Designing a minibinder for a hemerythrin-like protein

A tryptophan, with its broad indole ring, sits on a helix of our target, a hemerythrin-like domain-containing protein from Chitinophagaceae. Histidines and leucines lie nearby, with charged side chains around them. Every structure and outcome here is computed, and none is measured.

Target sequence: MKPQTPIKRHPAIVSFSKDHHFGLLLVWKIRQGLQNAIQADRISHYVLYFFKEDLEKHFKDEEQLLFSKLPAGDPLRKQAEADHQTIYKLIAAIEKAKTDTRLLSQLADALEQHIRFEERELFNHLQNNFSSEDLEITAGRYPTRSETLEEKWKDTFWVIKK

Starting binder, 91 residues: MSRRKLSEEERKFLEELRELLEEARRAKAEFEAKHGQPDFGVEFFIYFLLELISGEIPREYVASSYKWIKEDIEGYFPEVAERFERIVRGE

Predicted starting complex, target first:
Amino acid sequence: MKPQTPIKRHPAIVSFSKDHHFGLLLVWKIRQGLQNAIQADRISHYVLYFFKEDLEKHFKDEEQLLFSKLPAGDPLRKQAEADHQTIYKLIAAIEKAKTDTRLLSQLADALEQHIRFEERELFNHLQNNFSSEDLEITAGRYPTRSETLEEKWKDTFWVIKK
Amino acid sequence: MSRRKLSEEERKFLEELRELLEEARRAKAEFEAKHGQPDFGVEFFIYFLLELISGEIPREYVASSYKWIKEDIEGYFPEVAERFERIVRGE
């Protein structure tokens, strides 16, 4: 397996990258729950909470503020938009079938692949094709992510049991 | 303060993670001083370690997923990645 090159971020994009840290933590939590045979509906409730309180806005902001700067025919834009649609559909399916562990596994895989695609390909593509000034418009409008999201959730199935 | 009593093995694991966290923080600071920009991978890794420490997560819960976690740091931070692997494997 090849070592991955370091991922440097332009300041205008760094806020979106920070959200991806919590997205990857969600992936880990889902996989921990599945590995440890936690009841699937407990995992699904957290996934739906995380999506509603955080991930949905992150995706919408990417679509509006980042993807829109590329031409509609750009292959990396198209892939990013398709990934978002796949994830939206998985979330809707999980809401209807909260005990289905396959949907949870598919979501974790899709989300990890999408985040890594954005960090390794799309965000580099944006940085290479737009000046700092072109990207600057998002800096003052993208709120700092609150770490208290986790503190409000009580069923922390990914940590040790009492 | 934890509400449960930790075994000696659990305390040792968490202390090793705290030491690794400090090493990762130093590596992050050195990278930022040299490059003028943050590194996504080491920042994610620091958040991940903080989650493990604050949740008092046992070694065995981490063992199944550690390989994909270290992918983002092993390029520029190979000593951090290697130390993480040894800690998780109990070596």

Each step changes the parent sequence, meaning the best design so far. Changed residues always belong to the binder, and their partners to the target.

Is it true that Glu43Tyr/Glu51His would leave binding unaffected? Prediction: no, binding would drop sharply. In the parent, these glutamates of the second helix form salt bridges, Glu43 with the target's Lys18 and Glu51 with its Lys29. Glu51 also hydrogen-bonds to the target's Trp158. The variant has no reliable docked position, perhaps because both negative charges are gone.

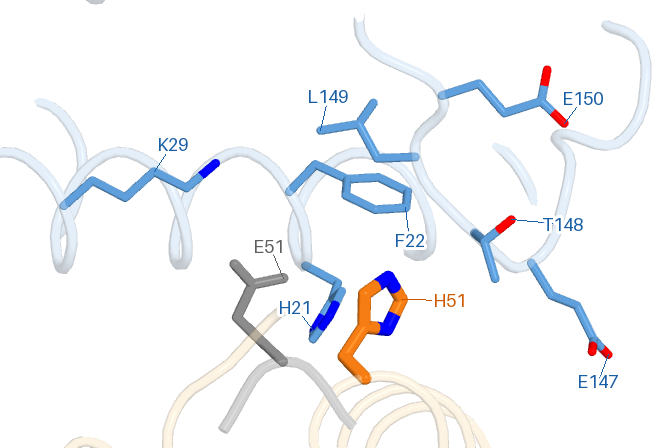
Glu51His near the target's Lys29 and Glu150, with the old side chain gray, the new one orange and target residues blue. Each close-up shows one of several predicted models, with close polar atoms joined by dashes; the discussion ignores those that don't recur across predictions.

Is Gln37Ser/Ser64Lys better, worse or a tie? Prediction: far worse. Gln37, in a loop, only grazes the target's Lys8, Arg9 and His10, while Ser64, on the third helix, hydrogen-bonds to its Gln35. The model cannot place the variant with confidence, and these light contacts do not explain why.

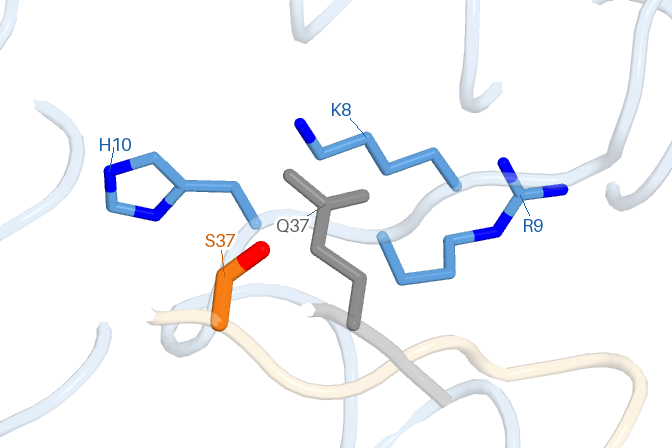
Gln37Ser beside the target's Lys8, Arg9 and His10.

Does Phe44Leu/Glu74Leu improve binding? Prediction: no, it makes binding much worse. Phe44 rests against the target's His21, Leu24 and Leu25, whereas the loop residue Glu74 hardly reaches its Pro3. No dependable complex emerges. Leucine may cover that largely nonpolar patch less well than a flat ring, though neither change is tested alone.

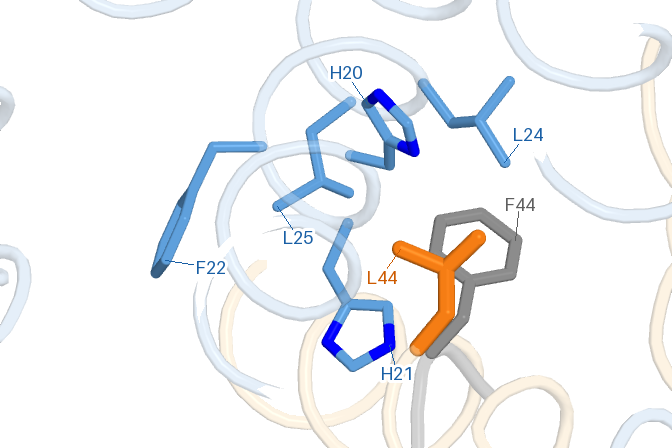
Phe44Leu, laid onto the parent's pose, near the target's His21, Leu24 and Leu25.

Does Pro38Gln/Glu43Asn/Tyr61Phe make this a weaker binder? Prediction: yes, far weaker. Pro38 touches the target's Val14, and Tyr61 lies against its Val159 and Ile160. Together the changes remove a rigid loop residue, the charge facing Lys18 and a hydroxyl. Any could contribute, and the variant's placement is too uncertain to tell.

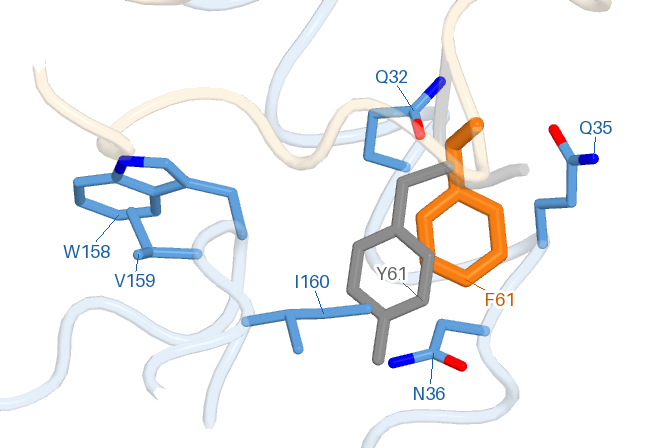
Tyr61Phe near the target's Gln32, Val159 and Ile160.

Is it true that Gln37Tyr/Ser65Phe/Gly75Tyr would leave binding unaffected? Prediction: no, it would fall steeply. Ser65 hydrogen-bonds to the target's Trp28, which phenylalanine's side chain cannot do, and Gly75 skims its Pro3 and Gln4. The added rings may crowd the interface, but there is no trustworthy pose to check.

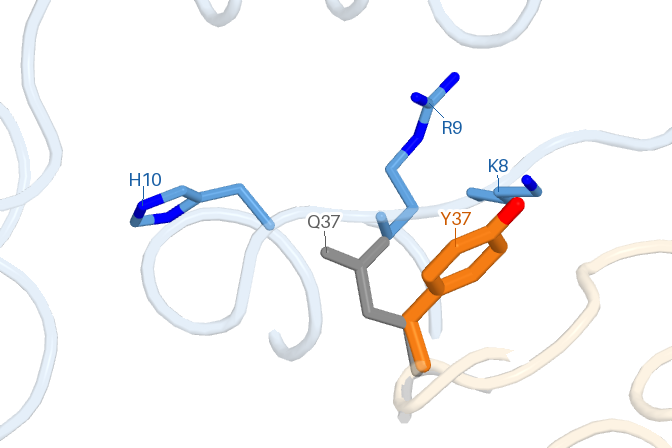
Gln37Tyr, laid onto the parent's pose, beside the target's Lys8, Arg9 and His10.

Which tag fits Phe44Trp/Ile69Leu: better, worse or tie? Prediction: worse, by a wide margin. Position 44 gains bulk over the target's leucines, while the side chain at 69, which meets its Trp28, branches differently. The docking becomes uncertain, suggesting that shape matters here as well as hydrophobicity.

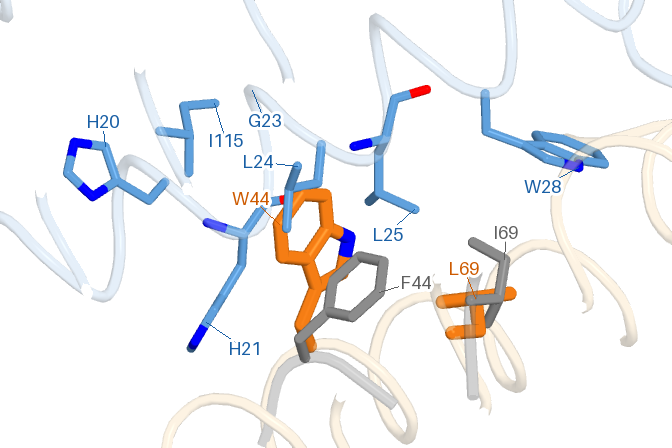
Phe44Trp/Ile69Leu, laid onto the parent's pose, around the target's Leu24, Leu25 and Trp28.

Does Arg4Trp/Ser64Gln/Ser65Ala improve binding? Prediction: no, binding is much worse. Position 4 has no lasting partner before or after. The serines' hydrogen bonds to the target's Gln35 and Trp28 vanish, with Gln64 only brushing Trp28 and Ala65 making no steady contact. The binder shifts, and its Phe40 leaves the target's His20, His21 and Leu24. New contacts from the binder's Tyr61 and Trp68 apparently cannot compensate.

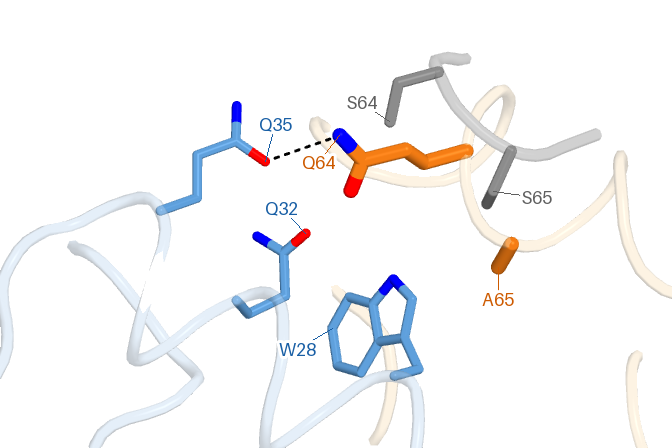
Ser64Gln/Ser65Ala near the target's Trp28, Gln32 and Gln35, with the old binder laid onto the new pose.

Does Gln37Ser/Tyr61Asp/Tyr76Gly weaken the binder? Prediction: yes, greatly. It removes the rings that meet the target's Val159, Ile160 and Pro6, and the model finds no convincing arrangement. Charged aspartate and tiny glycine are plausibly poor cover for these nonpolar residues.

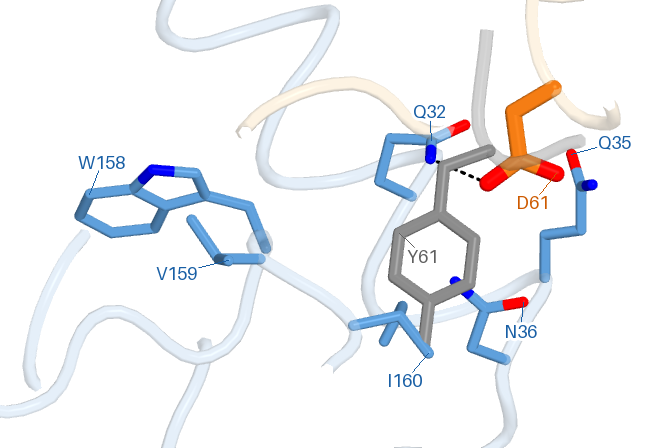
Tyr61Asp near the target's Val159 and Ile160.

Is it true that Phe44Ile/Tyr47Val/Glu71Gln would leave binding unaffected? Prediction: no, it would drop a long way. Tyr47 lies against the target's His21, Phe22 and Glu147, and Glu71 forms a salt bridge with its Arg120. The variant lacks a credible pose. Its smaller, branched side chains may underfill the space around His21, and glutamine cannot keep the charge pair.

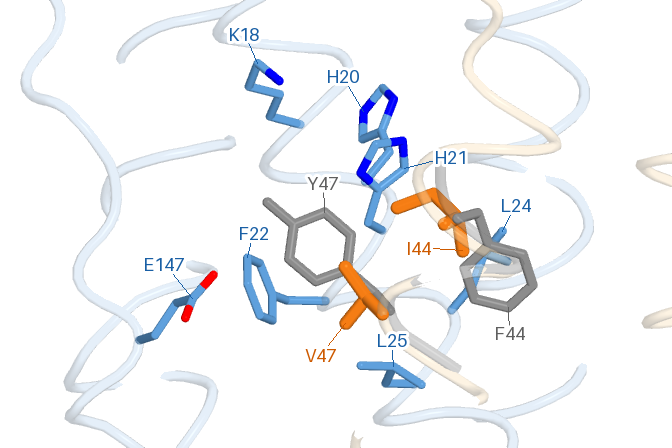
Phe44Ile/Tyr47Val, laid onto the parent's pose, near the target's His21, Phe22 and Leu25.

Is Arg4Phe/Phe31His/Glu51Asp better, worse or a tie? Prediction: much worse. Phe31, on the first helix, touches the target's Lys8, and histidine is more polar. Aspartate keeps the charge at 51 but may be too short to reach the target's Trp158 and Lys29. With the complex unresolved, that remains a guess.

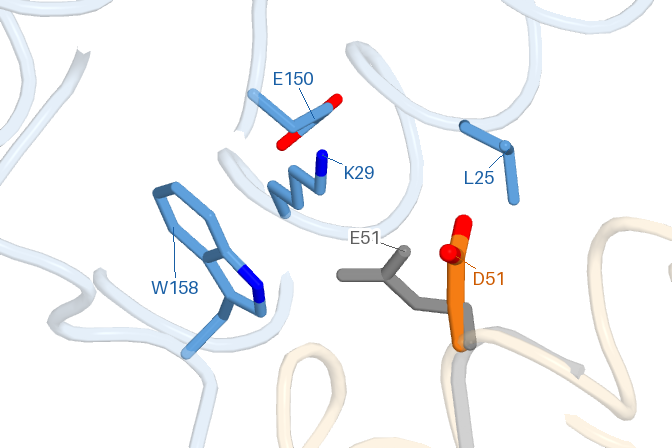
Glu51Asp, laid onto the parent's pose, near the target's Lys29 and Trp158.

Does Asp39His/Glu51Gln improve binding? Prediction: no, it makes it far worse. Asp39, in a loop, has only glancing contact with the target's Pro6 and Ile7. Glutamine keeps the length at 51 but drops the charge, and the binder finds no clear seat. Position 51 may need both, though other changes accompany each replacement.

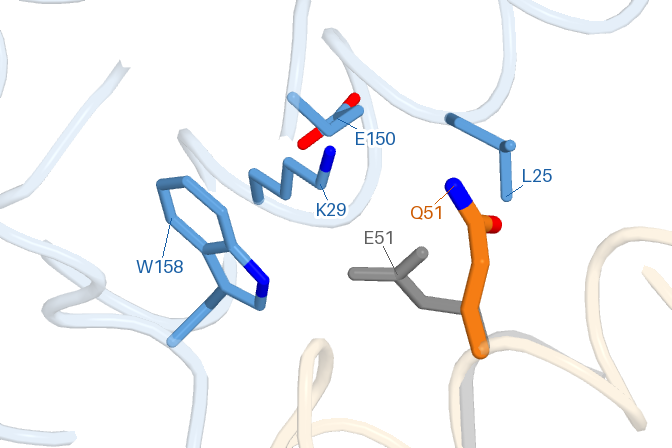
Glu51Gln, laid onto the parent's pose, near the target's Lys29, Glu150 and Trp158.

Does His35Tyr/Leu52Ser make this a weaker binder? Prediction: no, a stronger one. At the end of the first helix, His35 scarcely meets the target's Lys8, while Tyr35 settles against its Thr5 and Pro6. Aromatic rings often pair well with proline, which may explain the gain. Ser52 largely gives up leucine's contact with the target's Trp28, and the binder's Trp68 now reaches the target's Arg31. Neither change is isolated, and both enter the parent sequence.

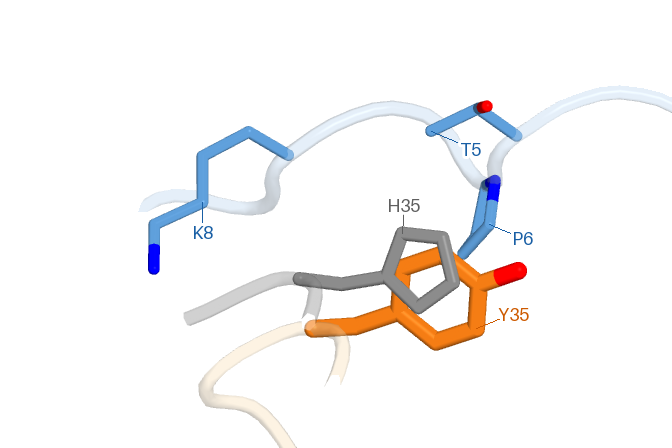
His35Tyr beside the target's Thr5, Pro6 and Lys8.

Is it true that Phe44Leu/Asp72Ala/Tyr76Phe would leave binding unaffected? Prediction: no, it would decline sharply. Besides the ring at 44, the variant loses Asp72's salt bridges with the target's Arg116 and Arg120, and Tyr76's hydroxyl near its Pro3 and Pro6. No firm pose results. Like every earlier replacement of Phe44, this one accompanies a large predicted loss.

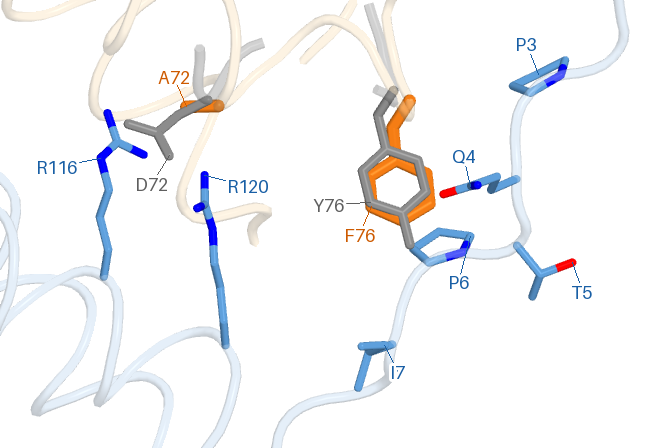
Tyr76Phe/Asp72Ala near the target's Pro3, Pro6, Arg116 and Arg120.

Which tag fits Glu43Met/Ser64Lys/Asp72His: better, worse or tie? Prediction: better. In this parent, Glu43 has only faint contact with the target's Lys18 and His21, and flexible Met43 leans on His21. Lys64 lies along the target's Gln35 in place of the hydrogen bond. His72 gives up the arginine salt bridges, but nestles among the target's Leu24, Glu112 and Arg116 and hydrogen-bonds to Glu112. A polar ring plausibly suits that mixed surface. The three changes share the credit and join the parent sequence. Since Ser64Lys also appears in an earlier losing pair, a change's company evidently matters.

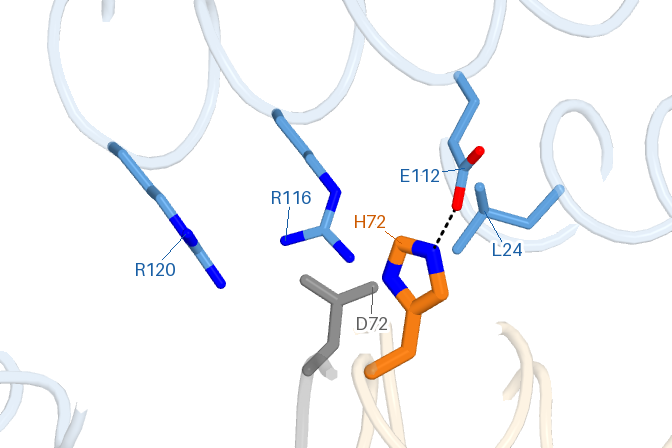
Asp72His among the target's Leu24, Glu112, Arg116 and Arg120.

Does Gln37Ser/Glu51Met/Gly75Glu improve binding? Prediction: no, it makes binding worse. Gln37 now hydrogen-bonds to the backbone of the target's Ile7 and Arg9, whereas serine simply touches its Arg9 and Val14. Met51 meets the target's Leu25, giving up glutamate's contact with Trp28 and hydrogen bond to Trp158. Glu75 gains salt bridges with the target's Arg116 and Arg120, but these seem not to repay the losses. The parent stays.

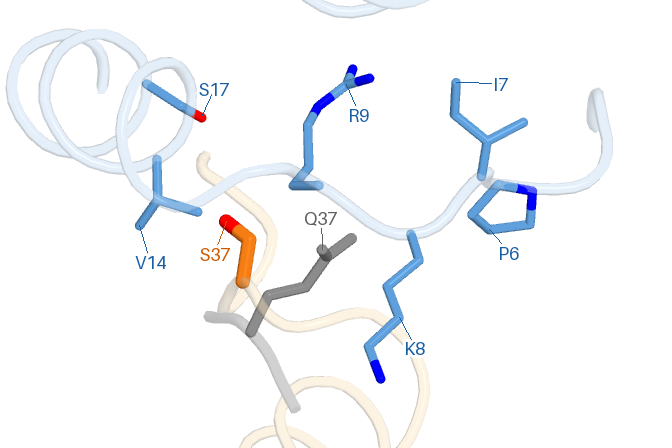
Gln37Ser near the target's Ile7, Arg9 and Val14.

The best design carries His35Tyr/Glu43Met/Leu52Ser/Ser64Lys/Asp72His. It is predicted to bind far better than the start, with a confidently modelled interface.

Final binder: MSRRKLSEEERKFLEELRELLEEARRAKAEFEAKYGQPDFGVMFFIYFLLESISGEIPREYVAKSYKWIKEHIEGYFPEVAERFERIVRGE

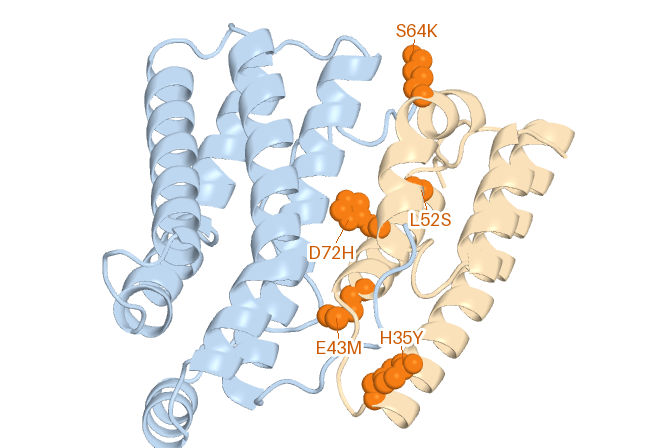
The final complex, with the target pale blue, the binder pale orange and side chains that differ from the start as orange spheres.

What does this target want? The predictions favor nonpolar cover for its central helix: the binder's Phe40, Met43, Phe44 and Tyr47 over the patch from His20 to Leu25, and Phe48, Trp68 and Ile69 around Trp28. At the edges, they favor tyrosines at binder positions 35 and 76 against the target's Pro6, and at 61 against its Ile160.

The favored polar contacts run from the binder's Gln37 to the target's loop backbone, Glu51 to Trp158, Ser65 to Gln32, Glu71 to Arg116 and His72 to Glu112. Since every step combines changes, these preferences are inferences. On that basis, the predictions argue against replacing Phe44, Glu51, Tyr61 or Ser65, shortening Gln37, or assuming that more salt bridges make a better design.